The target is a response regulator from Myxococcia, or possibly one domain of it.

Target sequence: MPTTSDSSCSVLVVEDAVSAGSTLARLLREDGYEVEVVLDGEAAMHRLARAPTPDVLVTDYRLPRADGLEVATFGRRLHPDLGVVMVTSYPEVIARIAPRADVPTVMLSKPLIYAELTRVLEAMSARLLAPA

Starting binder sequence: SDAEIAFFIRGLAIVVRYLARLKETDPEEWRESRASLLPILRRLRRELRENGADPKFIRAVERLIREAEQ

Co-folded model of the target and the binder:
Amino acid sequence: MPTTSDSSCSVLVVEDAVSAGSTLARLLREDGYEVEVVLDGEAAMHRLARAPTPDVLVTDYRLPRADGLEVATFGRRLHPDLGVVMVTSYPEVIARIAPRADVPTVMLSKPLIYAELTRVLEAMSARLLAPA
Amino acid sequence: SDAEIAFFIRGLAIVVRYLARLKETDPEEWRESRASLLPILRRLRRELRENGADPKFIRAVERLIREAEQ
């Protein structure tokens, strides 16, 4: 088990395309994140209800069986500090209908640009580790 | 609000159904997930009772607890 002294941010990726999810997870792990990948919204909701809770949820808005907004809203109710990155072709439309929270929710456009994702994750990770 | 309570209970019901599928396919994950889920359900039941929520919500959560305990 790798021990990285300052890399404790855990990420749950919800991605129904297996190869895309595996590629993203590999890149994030190389950058020091602990990453789990699930393939649909039901699996994501199950994982969010299981300890230890991930620090950040990265999800597509459109998922099989439960949409990403449902997953994010459920996760935030369980863990109010959950960071959420939502990936969508229509970020402005989804932002209008998504519940707002005090904890950061970031909308990223498809196609996902890895550097934009990591910039957001770094910002969220800094907030999670910062003193109150 | 009643709508937020209903939404959250619906999400927990999805998790309970997912848990039931795990019992046959991954018993170790089933046990760990059940151990995490039951306190969540019991805390929700307590909060609903303390806040005087519509009894239909309390009954729904009680059903989910019974299902998760199976």

The site is mostly helical. One stretch of the target supplies Glu42, Ala43, Met45, His46 and Ala49, followed by Arg50 and Ala51 in a loop, and another supplies Glu70, Thr73, Phe74, Arg77 and Leu78. The binder meets this mix of greasy and charged side chains with its first two helices. All structures and binding effects here are model predictions, and experiments might show something different.

The first step combines I14L and E29N. Ile14, in the binder's first helix, rests against the target's Glu42 and Met45, while Glu29, in the second, forms a salt bridge with Arg50. The pair is predicted to diminish binding greatly, and the binder can no longer be placed reliably. Asparagine lacks the charge for that bridge and leucine branches differently from isoleucine, so either could be responsible.

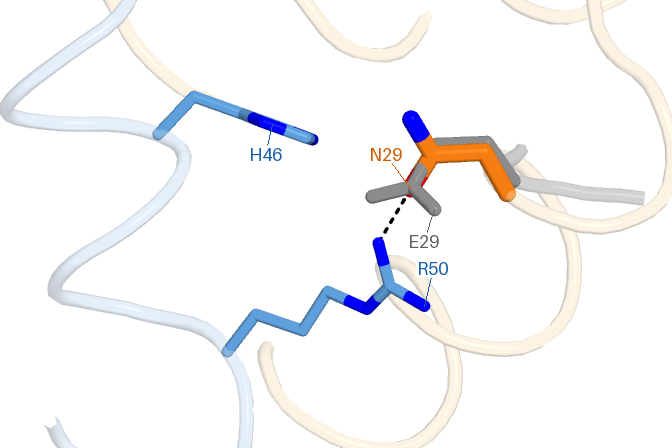
E29N near the target's His46 and Arg50, with the old side chain gray, the new one orange and target residues blue. These views use one predicted model apiece and draw its polar contacts as dashes; the description keeps to bonds found in a majority of the models.

Returning to the starting design, the next step makes F8N and L22F in the first helix. Phe8 lies against the target's Phe74, Arg77 and Leu78, and Leu22 against His46. The predicted effect is strongly deleterious, with no dependable placement. A small polar asparagine probably covers the greasy patch poorly, though extra bulk at position 22 may also matter.

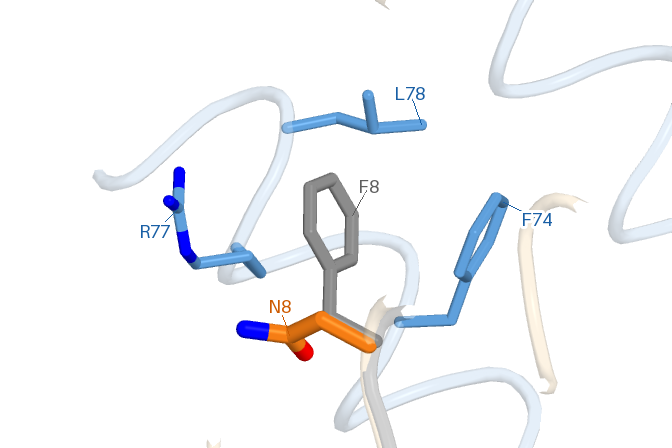
F8N, overlaid on the earlier design's pose, with the target's Phe74, Arg77 and Leu78.

S33A changes a second-helix serine that touches the target's His46 and hydrogen bonds to it. This mutation alone is predicted to be highly deleterious, leaving the binding arrangement uncertain. Alanine is serine without its hydroxyl, which suggests that the hydrogen bond helps position the binder.

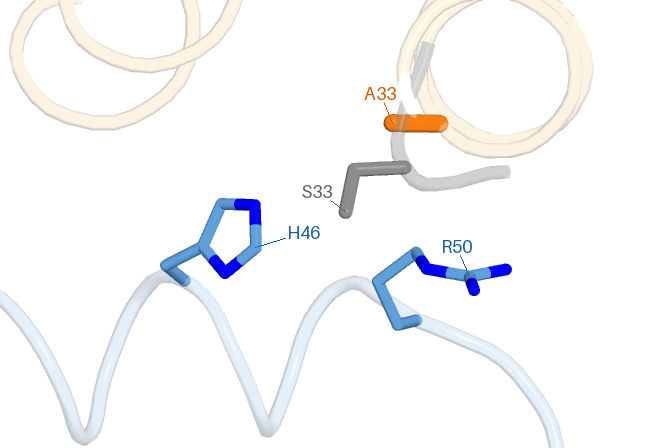
S33A beside the target's His46 and Arg50.

Y18D and S33Y then alter two neighbors of the target's His46: its hydrogen-bond partner Ser33, and the binder's Tyr18, which also covers Glu42 and Ala43. Predicted binding falls steeply, and no trustworthy complex emerges. Aspartate would bring negative charge near Glu42, while tyrosine carries its hydroxyl much farther out than serine does. Both are plausible causes.

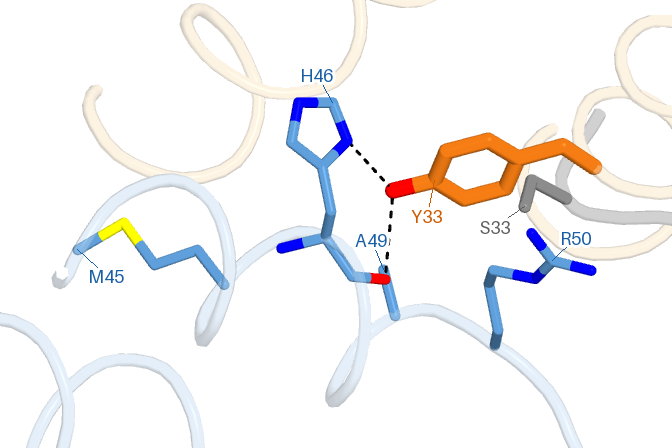
S33Y with the target's Met45, His46, Ala49 and Arg50.

G11I adds a side chain in the first helix, where Gly11 only grazes the target's Met45 and Phe74. It is predicted to diminish binding severely, and the binder's position becomes unclear. Isoleucine branches right beside the backbone, and that shape may fit poorly among its present neighbors.

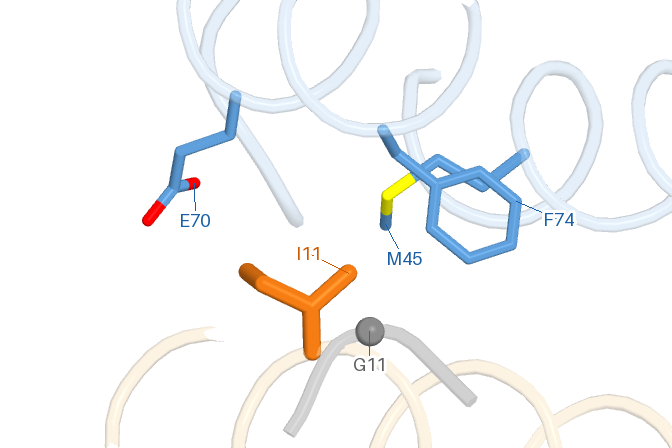
G11I facing the target's Met45, Glu70 and Phe74.

The following step pairs S33Y with E47W. The binder's Ser33 hydrogen bonds to His46, and Glu47, farther along the second helix, makes a salt bridge with the target's Arg77. Together they are predicted to be very deleterious, with no reliable docking. Each puts a large ring in place of a polar contact, and their effects cannot be separated.

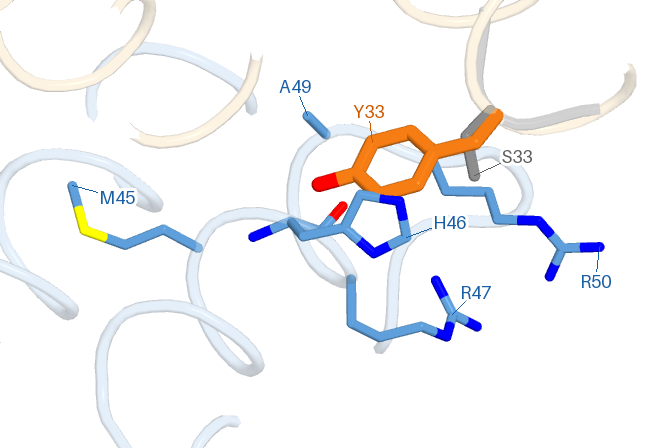
S33Y, overlaid on the earlier design's pose, with the target's Met45, His46, Arg47, Ala49 and Arg50.

Next come F7L and E32K. The binder's Phe7 sits against the target's Glu70 and Thr73, and its Glu32 forms a salt bridge with Arg50. The combination is predicted to boost binding, and it becomes the best design so far. Leu7 only brushes Thr73, and Lys32 brings a like charge near Arg50, neither an obvious gain. Elsewhere, however, the binder's Arg10 gains a salt bridge with Glu70 and its Val15 reaches Ala49. Removing the ring may give Arg10 access, though neither mutation is tested alone.

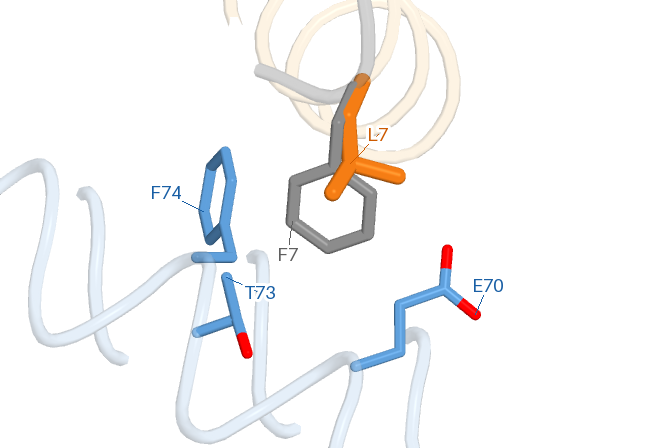
F7L near the target's Glu70, Thr73 and Phe74.

On that background, L19H replaces a first-helix leucine with no consistent target contact. The change is predicted to be beneficial and joins F7L and E32K in the best design so far. His19 makes only glancing contact with the target's His46. Meanwhile the binder's Val15 loses Ala49, and its Leu22 and Glu29 lose His46. These contacts do not explain the gain.

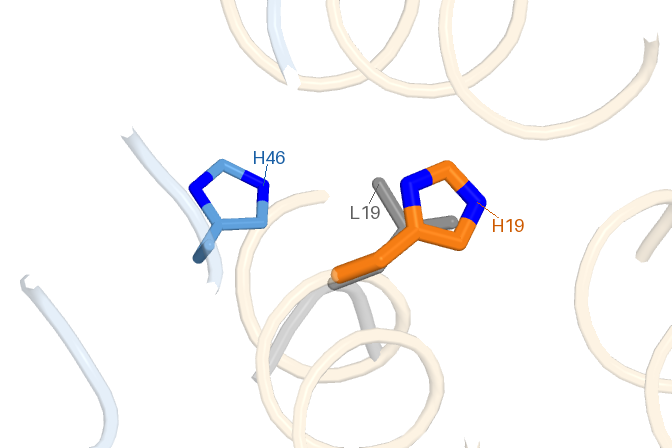
L19H beside the target's His46.

Y18I and I40F exchange aromatic and aliphatic side chains. The binder's Tyr18 covers Glu42, Ala43 and His46, while Ile40, in its second helix, nestles against the target's Ala49 and Leu78. A large loss of binding is predicted, with no credible placement. Both replacements are hydrophobic, so shape may be the issue: isoleucine lacks the ring's broad face, and phenylalanine may crowd position 40.

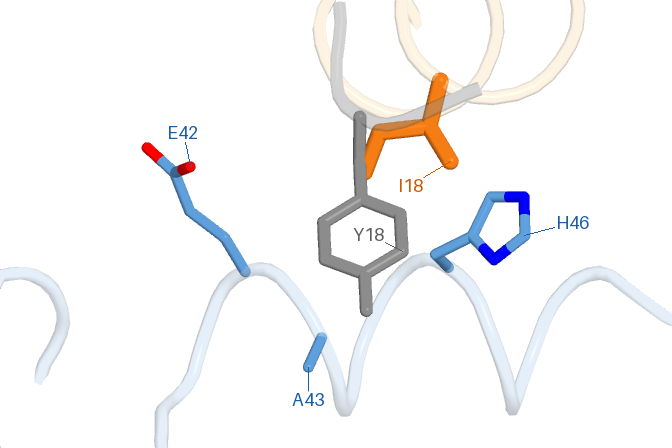
Y18I with the target's Glu42, Ala43 and His46.

S33A now returns in the updated design, where Ser33 still hydrogen bonds to the target's His46. Again it is predicted to diminish binding sharply. This time the complex can be modelled, and Ala33 keeps no stable contact with the target. The same result on two backgrounds strengthens the case for a small hydroxyl-bearing side chain here.

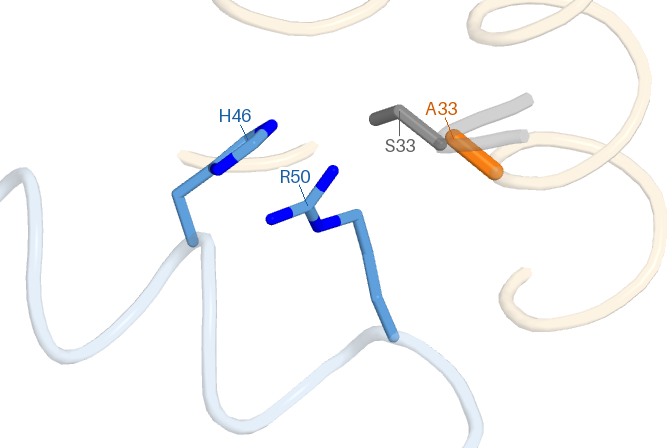
S33A in the updated design, near the target's His46 and Arg50.

G11K and H19A change two light contacts, the binder's Gly11 with Met45 and Phe74, and its His19 with His46. The pair is predicted to be neutral and is not kept. Lys11 lies against Met45 and Phe74, presumably using its hydrocarbon stem, Ala19 still skims His46, and Ser33 fits more closely against that histidine. Position 11 can evidently hold a long side chain, although a gain from one mutation could mask a loss from the other.

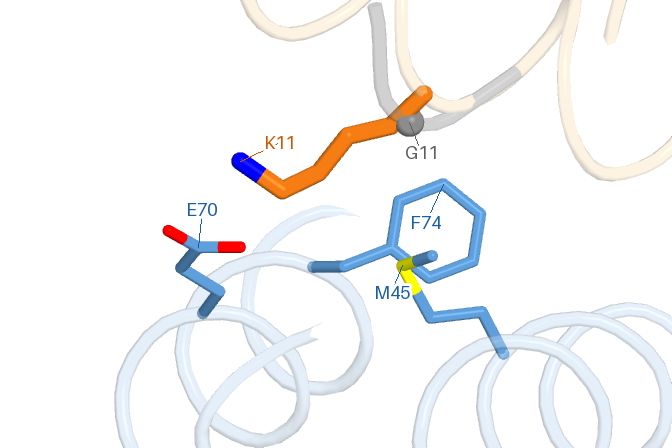
G11K against the target's Met45, Glu70 and Phe74.

R10Y and K32Y replace the binder's Arg10, which bridges to Glu70, and Lys32, now only lightly touching Arg50. The predicted result is strongly deleterious. Tyr32 settles against the target's Arg50 and hydrogen bonds to the Ala51 backbone, but Tyr10 makes no lasting contact. Losing the salt bridge may outweigh what is added at the loop.

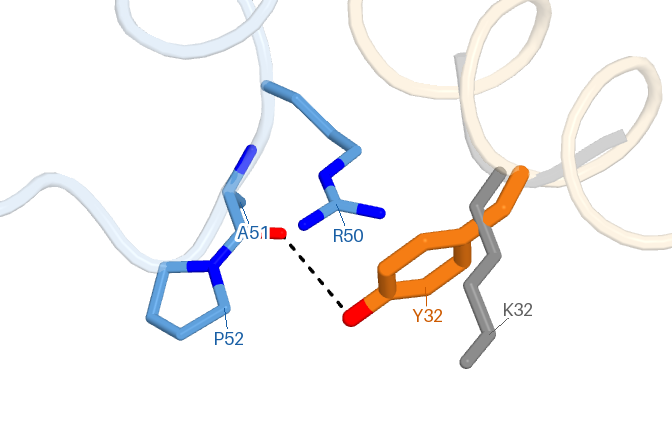
K32Y with the target's Arg50, Ala51 and Pro52.

V15A trims a first-helix valine that contacts the target's Met45, His46 and Phe74. Binding is predicted to stay about the same, so the valine is retained. Ala15 keeps only His46. The lost contacts may contribute little, or alanine's preference for helices may compensate; a central location does not always make a side chain essential.

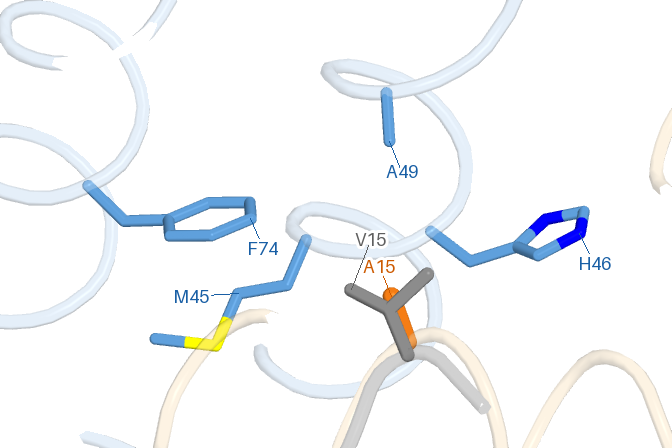
V15A near the target's Met45, His46, Ala49 and Phe74.

F8S and K32P follow. The binder's Phe8 spans Phe74, Arg77 and Leu78, while Lys32 just reaches Arg50. These mutations are predicted to diminish binding greatly. Ser8 hydrogen bonds to Arg77 but gives up the hydrophobic contacts, Pro32 stays at the fringe of Arg50, and the binder's Glu29 no longer lies snugly against that arginine. A hydrogen bond is probably a poor trade for the ring, and proline may also distort the second helix.

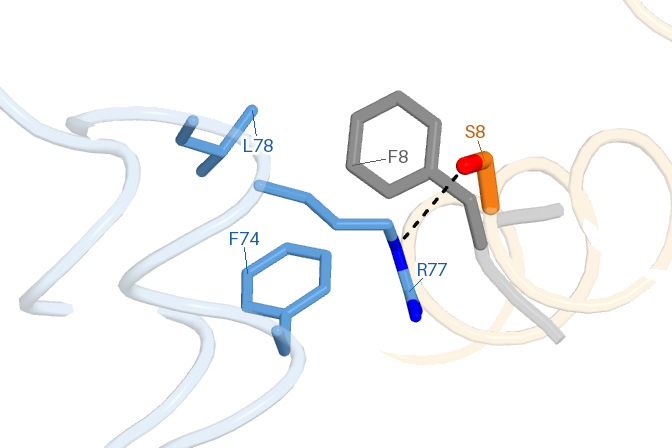
F8S facing the target's Phe74, Arg77 and Leu78.

F8W and Y18D alter two first-helix rings, Phe8 on the target's Phe74, Arg77 and Leu78, and Tyr18 on Glu42, Ala43 and His46. The prediction is highly deleterious, and the complex is poorly defined. Tryptophan may be oversized, but aspartate near Glu42 could account for the loss by itself.

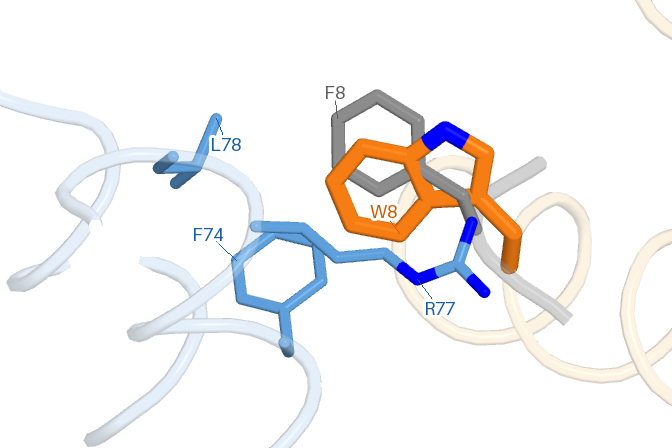
F8W with the target's Phe74, Arg77 and Leu78.

E29F replaces the binder glutamate that leans on the target's Arg50 and pairs with its charge. On its own, it is predicted to diminish binding drastically, leaving no reliable placement. Rings can stack on arginine, but this position seems to favor a negative charge, consistent with the earlier loss involving E29N.

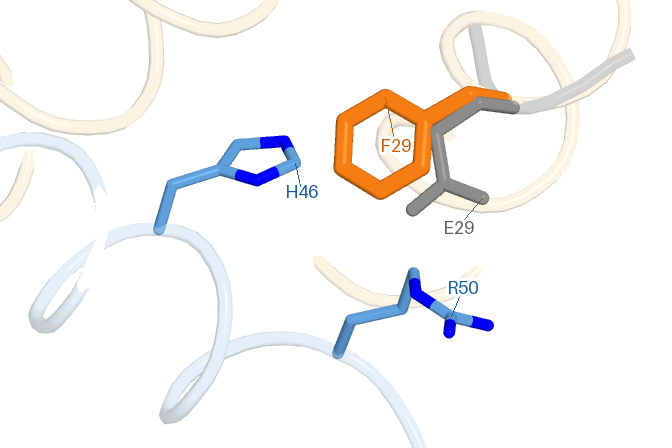
E29F, overlaid on the earlier design's pose, near the target's His46 and Arg50.

The next step makes R10G and S36M. The binder's Arg10 pairs with Glu70, while Ser36, in the second helix, touches the target's Arg50 and here hydrogen bonds to the Ala51 backbone. The pair is predicted to be severely deleterious, with the binder's position unresolved. Neither replacement can reproduce the polar contact, and glycine may also loosen the first helix.

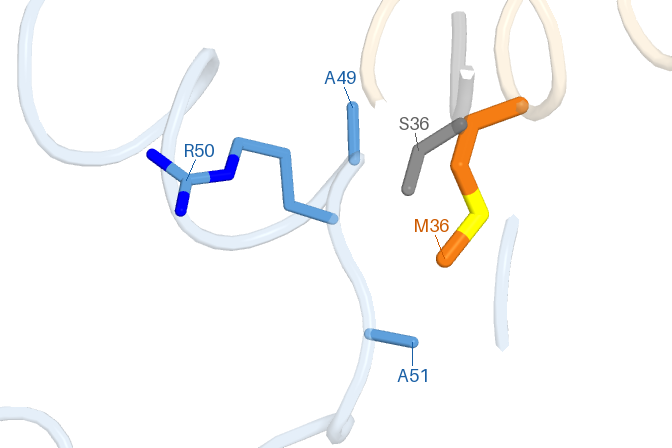
S36M beside the target's Ala49, Arg50 and Ala51.

G11L and S36D revisit the binder's Gly11, marginally touching Met45 and Phe74, and Ser36, which engages Arg50 and the Ala51 backbone. They are predicted to boost binding, and both enter the best design so far. Leu11 fits against the target's Met45, Glu70 and Phe74. Asp36 preserves the serine's contacts and adds a salt bridge to Arg50, while Glu29 loses some close contact with that arginine but keeps its bridge. Either mutation could drive the gain. Leucine, like lysine, is unbranched beside the backbone, which may explain the contrast with isoleucine, although that was tried with Phe7 still present.

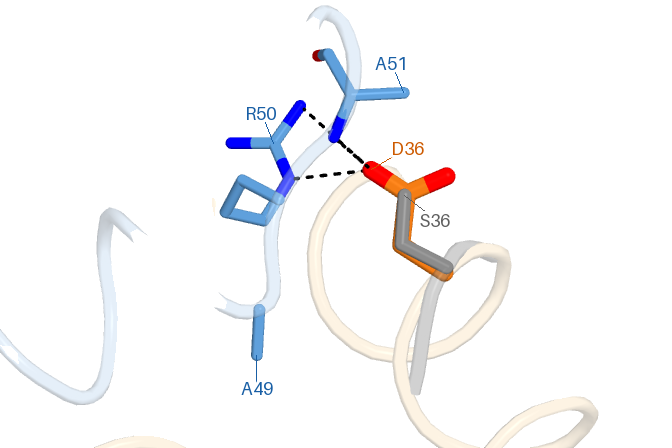
S36D with the target's Ala49, Arg50 and Ala51.

F8Y and D36Q then modify the binder ring lying on Phe74, Arg77 and Leu78, and the aspartate holding Arg50 and the Ala51 backbone. A strongly deleterious effect is predicted. Tyr8 keeps Phe74 and Arg77 but loses Leu78, and Gln36 touches Arg50 without the salt bridge or backbone hydrogen bond. The added hydroxyl may suit the greasy patch poorly, and the longer, neutral glutamine may mismatch the loop.

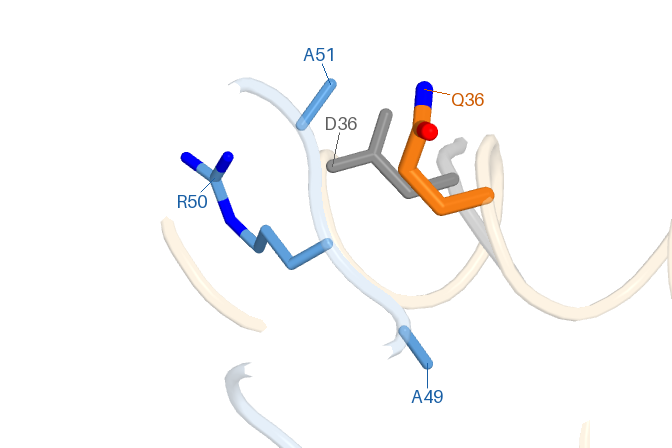
D36Q near the target's Ala49, Arg50 and Ala51.

The best design overall carries F7L, G11L, L19H, E32K and S36D. It is predicted to bind far better than the starting design, with a confidently modelled interface.

Final binder sequence: SDAEIALFIRLLAIVVRYHARLKETDPEEWRKSRADLLPILRRLRRELRENGADPKFIRAVERLIREAEQ

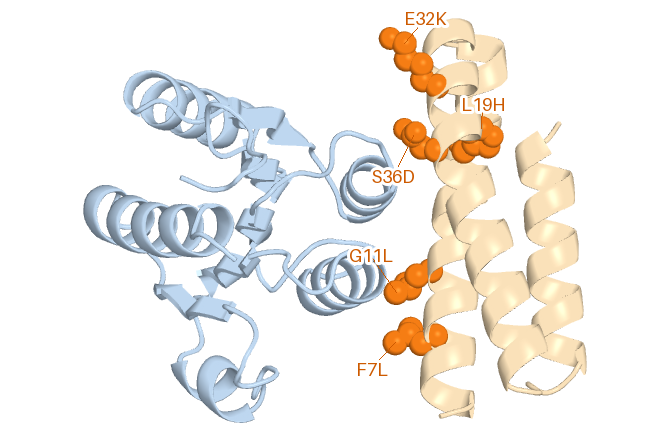
The final complex, with the target pale blue, the binder pale orange and side chains that differ from the start shown as orange spheres.

The predictions favor a binder with a well-fitted hydrophobic center. Phe8 covers the target's Phe74, Arg77 and Leu78, Leu11 reaches Met45 and Phe74, and Tyr18 spreads over Glu42, Ala43 and His46, with support from Leu12, Ile14 and Ile40. Every replacement at 8 or 18 fares badly, though always alongside another mutation. Position 15 accepts valine or alanine, and histidine is favored over leucine at 19 for unclear reasons.

Around that center, the predictions favor a small hydrogen-bonding serine at 33 for the target's His46, and acidic side chains at 29 and 36 for Arg50, with Asp36 also reaching the Ala51 backbone. The binder's Arg10, Arg21 and Glu47 complement Glu70, Glu42 and Arg77 respectively, whereas the salt bridge from position 32 appears dispensable. The clearest things to avoid, each tested alone, are removing the Ser33 hydroxyl, replacing Glu29 with phenylalanine and, at least in the starting design, putting isoleucine at 11.